Designing a minibinder against Cas2

The target was the bacterial CRISPR-associated endoribonuclease Cas2: MYCILVYDISDKRVAKVLKHCRQFLNWIQNSVFEGELTEAKIEEMLIGIKKIIKKEEDSVILFSMQSNKYLKKEILGVEKSQLISNYI

The starting design was a 92-residue minibinder: GVEFERVSGDLSPEHIAQLAEEVRQRIRGMSDEERRELILAAMDELSEPLAEIAKKSGEPLDVKIILINGEDDIEYVLEVDANGKPHIVPAN

Predicted complex (target, then binder):
Amino acid sequence: MYCILVYDISDKRVAKVLKHCRQFLNWIQNSVFEGELTEAKIEEMLIGIKKIIKKEEDSVILFSMQSNKYLKKEILGVEKSQLISNYI
Amino acid sequence: GVEFERVSGDLSPEHIAQLAEEVRQRIRGMSDEERRELILAAMDELSEPLAEIAKKSGEPLDVKIILINGEDDIEYVLEVDANGKPHIVPAN
């Protein structure tokens, strides 16, 4: 599954969340991680996040999509272009 | 409606990341109902680009959005069939 994870975490907990998420995904910009994970790894990542965050103060949003041959070519192939990365 | 800023061209990980960042910035201080509406609008933004890819590939595509906060997770799936027809359903 291809994943984009974004978060809004209080300063009290953000360092722990970052350290946890770096085990699973790549940091690409402010409060954003991306990468490819199995469903089992996604579940493991989310369980760890839930242990750290405070529901009333913190938010985590996960976008995930099933990767097929055509989706990988259209999305991941385009991401490797340096010219396209300058616009995104 | 809810509007999102986007880069013209094909769908890309950077395009999805920009959409996700706009959702993250706007979700602060929202009720759960407002958060659901925002997530559904974000999925609607993805529906046309995904429909184009599904039609070109001849294969269905799925995108899931999970929001973790509040009392329960908010989870929706955008399903796009091989003809490019979109359908949004609750995941659980």

The site centered on the target's β-strands. The binder's first helix lay across target I4, V6, I61 and F63, while its first strand paired with the target backbone at V60, L62 and S64. At the edges, the binder reached target L46 and K50 in a helix and Y70 in a loop.

All structures and outcomes here are model predictions, untested by experiment. Each candidate carried mutations in the binder and was compared with the reference, meaning the best design so far.

The first candidate combined L11→M and E14→A. L11, in a loop, rested against target I75, while E14 had no lasting partner. The candidate ranked about level with the starting design, which remained the reference. Methionine only grazed target M65, E74 and I75, and alanine touched nothing consistently, so the pair apparently offered little new.

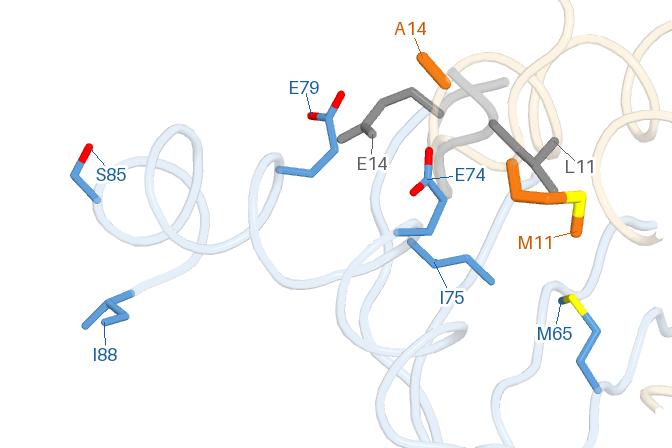
L11→M and E14→A are shown with target M65, E74 and I75, with old side chains in gray, new ones in orange and target residues in blue. Each close-up shows one of several predicted models, with close polar atoms joined by dashes; the text follows the consensus of the predictions, so the two can differ.

Next came E14→S, E21→S and I53→F. Of the old residues, only E21 reached the target, brushing V6. The combination was computed to be unfavorable. Phenylalanine met target Y70, L71 and E74, but neither serine engaged, and binder I16 lost target M65. The added contacts did not explain the decline, and no single mutation could be blamed.

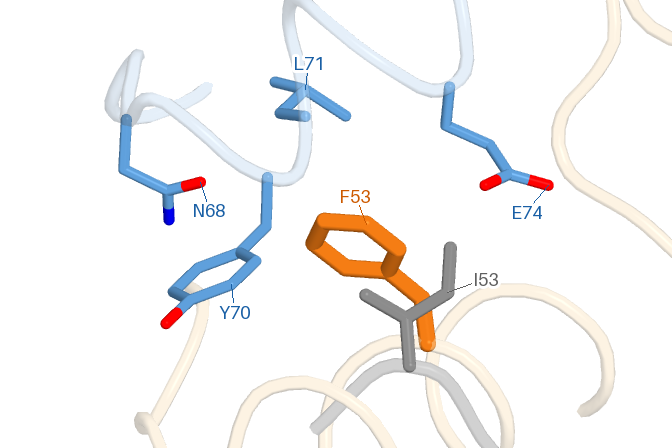
I53→F is shown with target Y70, L71 and E74.

V63→S and I68→H altered the binder's pairing strand, where V63 touched target M65 and I68 lay against target L46, K50 and V60. This candidate ranked worse. Serine still reached M65, and histidine kept the backbone hydrogen bond to V60 but lost the packing there. Both replacements were more polar and less suited to a β-strand, which may have been the cost.

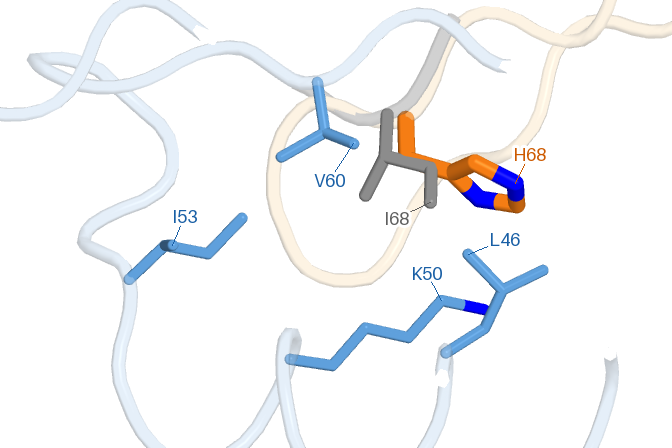
I68→H is shown with target L46, K50, I53 and V60.

S57→W changed a residue in the binder's second helix that touched target Y70. The mutation was expected to help, and this design became the reference. Tryptophan lay against both K69 and Y70 of the target, its broad ring probably covering surface that serine could not. Elsewhere, binder D10 met target K72, while binder L11 settled against target L71 and formed a backbone hydrogen bond with K72. A few earlier contacts were lost, including binder P13 with target I75.

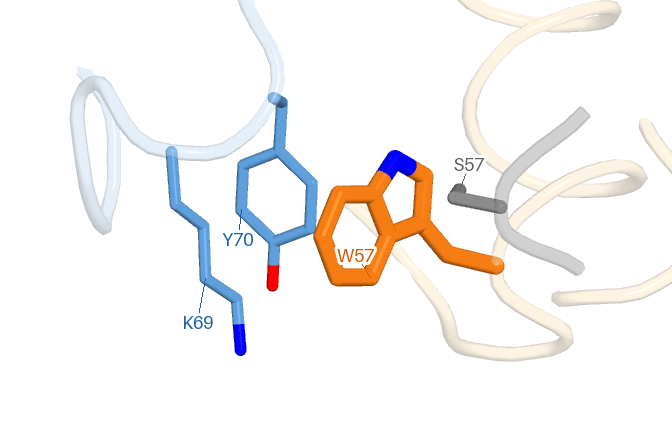
S57→W is shown with target K69 and Y70.

L11→M was then paired with A20→L. L11 held its new contacts with target L71 and K72, and A20, in the first helix, faced target V6 and F63. The pair ranked better, and both were carried forward. Methionine preserved the loop contacts, while leucine added target I4 to alanine's partners. Fuller coverage of this hydrophobic patch was a plausible reason, although neither mutation was tested alone.

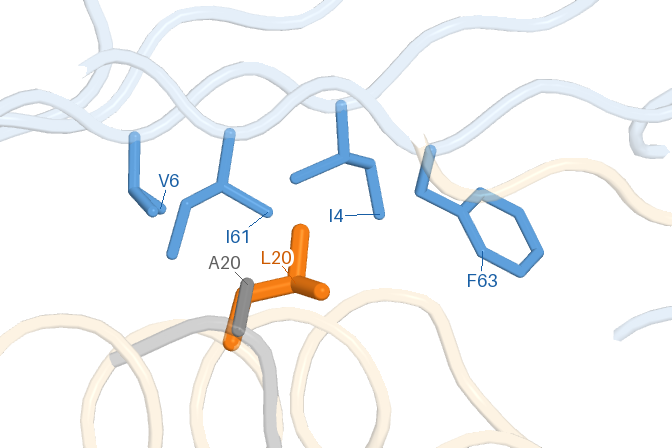
A20→L is shown with target I4, V6, I61 and F63.

L67→A shortened a strand residue that only skimmed target S59, V60 and I61. It was computed to be unfavorable. Alanine retained a faint contact with V60, and binder D10 and M11 lost their hold on the target's L71–K72 loop. So marginal a contact hardly explained the result; leucine may instead have supported the binder's own fold.

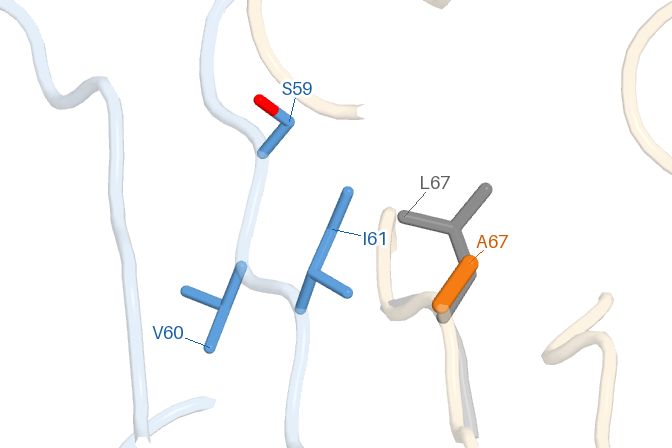
L67→A is shown with target S59, V60 and I61.

Another candidate joined L61→Y with L67→M. Binder L61 leaned on target Y70, and L67 lay at the fringe of the interface. Together the mutations were expected to hurt. Methionine gained packing with target I61, but tyrosine left Y70 and merely brushed target Q66, and the contacts with target L71 and K72 disappeared again. The larger ring may have fitted poorly beside Y70.

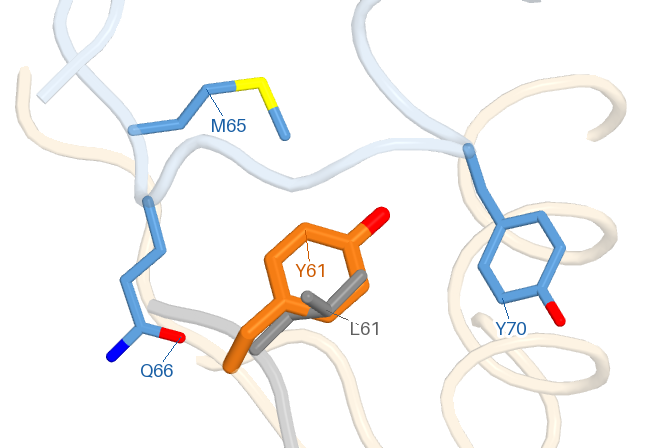
L61→Y is shown with target M65, Q66 and Y70.

I16→L, I68→V and N69→E were tried together. I16 touched target I4, F63 and L71; I68 touched target L46, K50 and V60; and N69 hydrogen-bonded to the backbone of target D58. The trio ranked worse. Leucine lost L71, the shorter valine lost L46, and glutamate gave up the hydrogen bond for a glancing contact with target K55. Binder D10 and M11 also let go of the target loop. Any of these losses could have contributed.

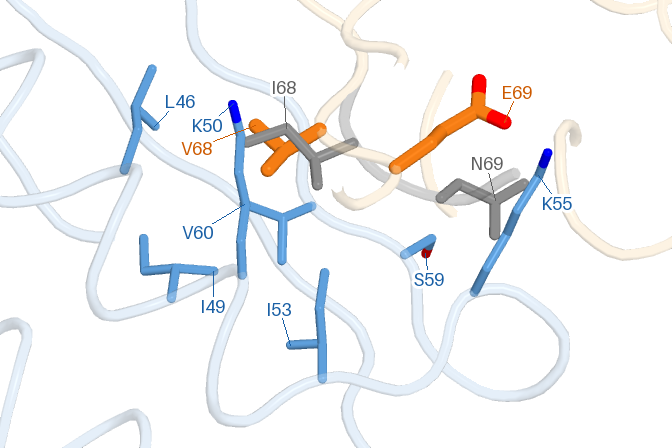
I68→V and N69→E are shown with target L46, K50, K55 and V60.

P13→D and L61→A replaced a proline that sat against target Y2 and L71 and a leucine that sat against target Y70. This candidate ranked far worse. It could not be placed on the target reliably, so its contacts could not be read. Removing nonpolar packing at two places at once may have been too much.

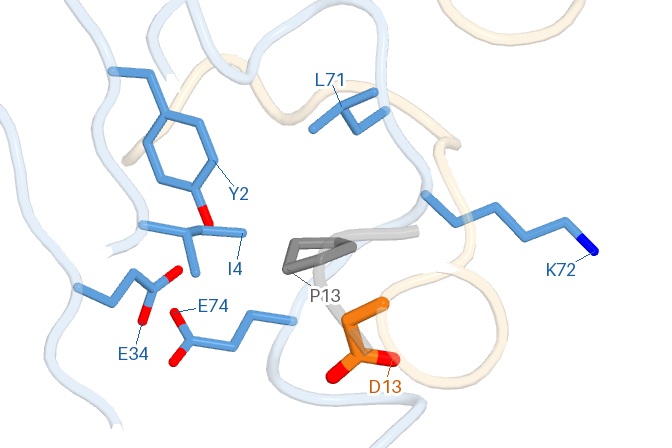
P13→D is shown with target Y2, I4, E34 and L71, with the variant laid onto the earlier design's pose.

I16→F, on its own, enlarged the residue lying among target I4, F63 and L71. It was computed to be strongly unfavorable. The ring kept I4 and F63 but met target I75 and L76 in place of L71, and binder D10 and M11 lost their loop contacts. The extra bulk probably disturbed the fit against that loop.

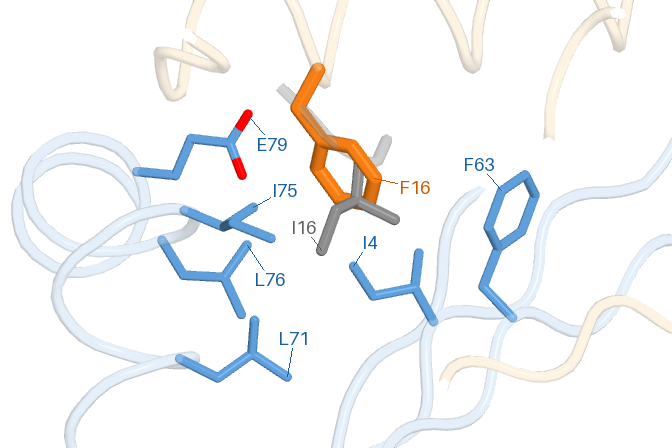
I16→F is shown with target I4, F63, L71, I75 and L76.

The following candidate carried R24→L, L61→I and K64→R. R24 lay against target Y7 and D8, L61 touched target Y70, and K64 made a backbone hydrogen bond with target S64. The set was expected to help and became the reference. Leucine contacted target V6, Y7, S59 and I61, while the other two replacements kept their predecessors' partners. Binder L20 also reached target I61, and binder E59 gained a salt bridge with target K69 and packing with Y70. A nonpolar residue at position 24 plausibly extended the hydrophobic interface, but the three mutations shared the credit.

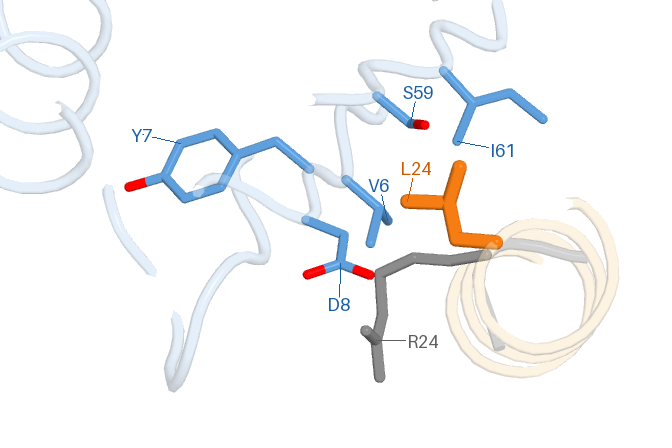
R24→L is shown with target V6, Y7, D8, S59 and I61.

I16→F was tested again on this reference, where isoleucine still touched target I4, F63 and L71. It ranked worse. Phenylalanine kept those partners this time, but binder M11 lost L71, again suggesting that the ring crowded the neighboring interface.

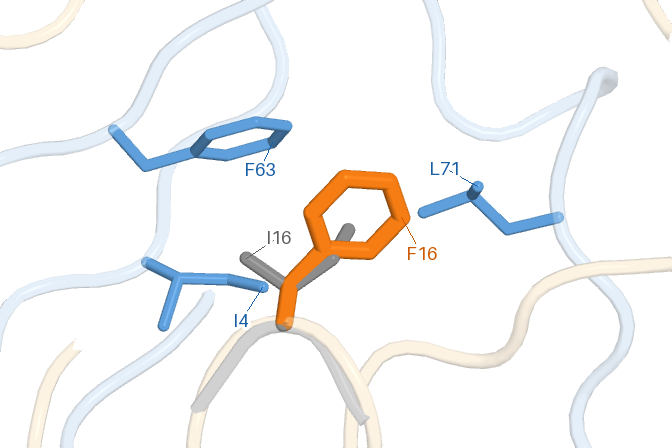
I16→F is shown with target I4, F63 and L71.

I16→S put a small polar residue among the same partners. It was expected to hurt. Serine scarcely reached target I4, and binder D10 and M11 came away from the target loop. With the other replacements here, this suggested that the spot needed a hydrophobic side chain of about isoleucine's size and shape.

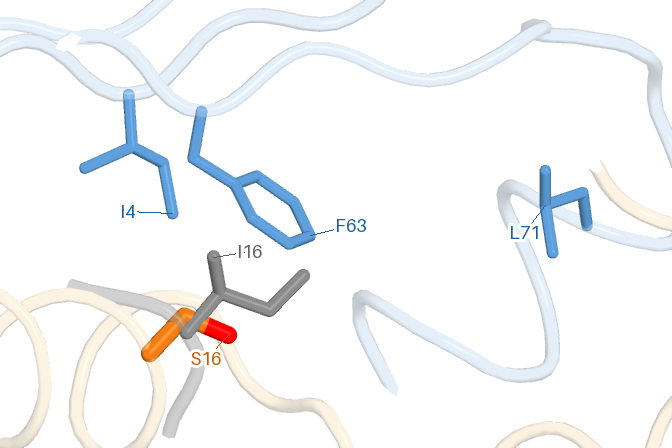
I16→S is shown with target I4, F63 and L71.

I66→T changed a strand residue that met target L62 through both side-chain packing and a backbone hydrogen bond. The ranking hardly moved, and the reference stayed. Threonine kept the hydrogen bond but lost the packing, and contacts with target E56 dropped away elsewhere. Being β-branched like isoleucine, it probably maintained the strand pairing well enough.

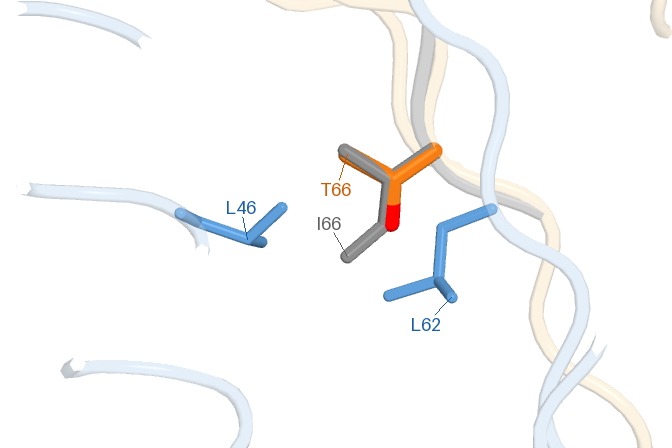
I66→T is shown with target L46 and L62.

P13→E, L20→A and I53→V came as a group. P13 touched target Y2, L71 and Y87; L20 covered target I4, V6, I61 and F63; and binder I53 touched target Y70. The result was computed to be roughly neutral, and the mutations were not kept. Glutamate hydrogen-bonded to Y2 and touched I4, but sat near the like-charged target E34. Alanine retained only V6 and F63, valine kept Y70, and binder A17 gained target V32. Gains and losses may have cancelled, so neither P13 nor L20 appeared indispensable.

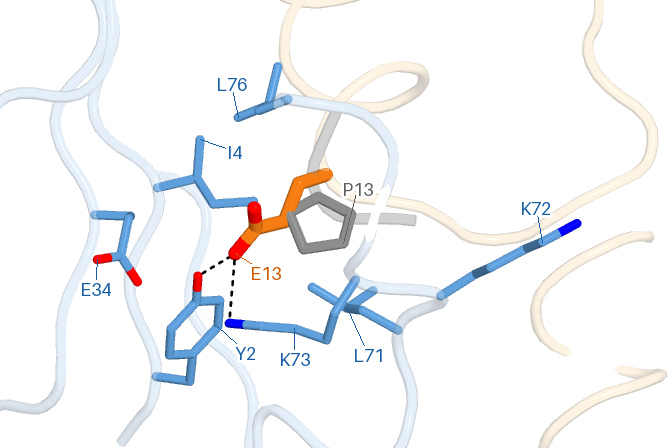
P13→E is shown with target Y2, I4, E34 and L71.

R35→H, I68→K and D73→E were also combined. R35 and D73 formed salt bridges with target E56 and K50, respectively, and I68 rested on target L46 and K50. This candidate ranked worse. Both salt bridges vanished, and lysine kept the backbone bond to target V60 but traded its packing for a position near the positive K50. Poorer charge matching was a likely cause.

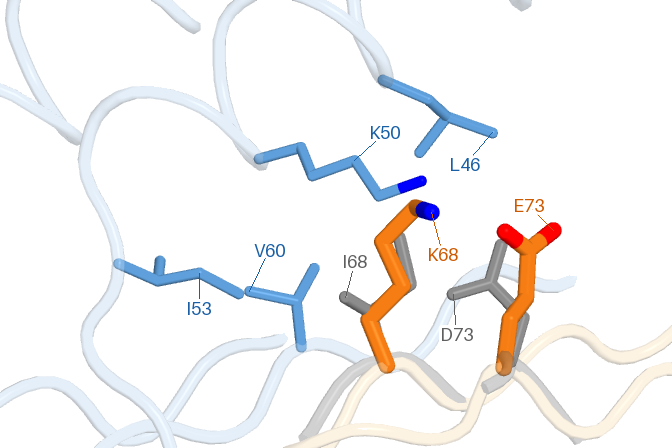
I68→K and D73→E are shown with target L46, K50, I53 and V60.

E33→R reversed the charge of a second-helix residue with no consistent target partner. It was computed to make little difference and was not adopted. Arginine found no partner either, as would be expected for a position away from the interface.

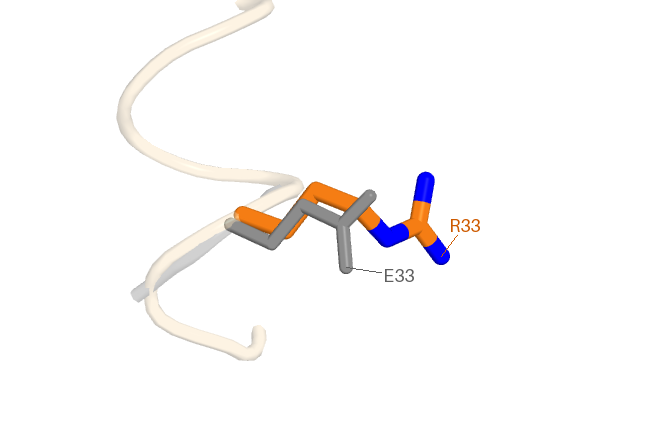
E33→R is shown, with no target residue close enough to be drawn.

The best design overall carried L11→M, A20→L, R24→L, S57→W, L61→I and K64→R. It ranked far better than the start, and its interface was predicted with confidence.

Its sequence was: GVEFERVSGDMSPEHIAQLLEEVLQRIRGMSDEERRELILAAMDELSEPLAEIAKKWGEPIDVRIILINGEDDIEYVLEVDANGKPHIVPAN

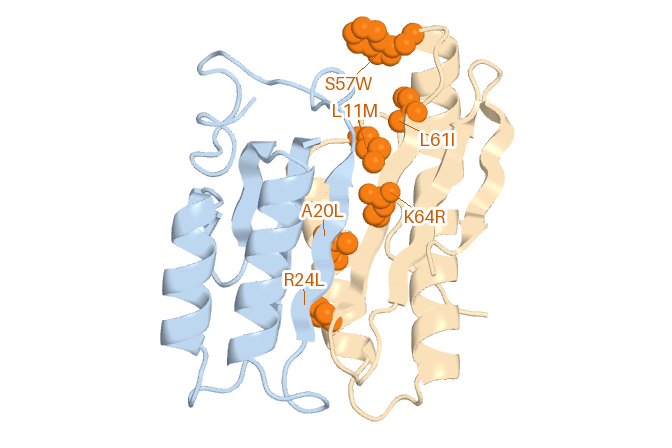
The whole final complex is shown with the target in pale blue, the binder in pale orange and side chains that differ from the start as orange spheres.

For this target, the predictions favored a hydrophobic helix face over target I4, V6, I61 and F63, with isoleucine at binder position 16 and, less certainly, leucines at 20 and 24. They favored tryptophan at binder 57 against target K69 and Y70, an aliphatic residue at 61 beside it, and binder D10 and M11 holding the target's L71–K72 loop. They also favored a strand paired with target V60, L62 and S64, keeping leucine at binder 67 and isoleucine at 68, although 66 tolerated threonine. Around the rim, the preferred design matched binder R28, R35, E59 and D73 to the opposite charges of target D8, E56, K69 and K50.

The predictions argued against an aromatic or small polar residue at binder 16 and against alanine at 67. On evidence from combined mutations only, they also argued against tyrosine or alanine at 61, a smaller, polar or positive residue at 68, and breaking the salt bridges at the rim.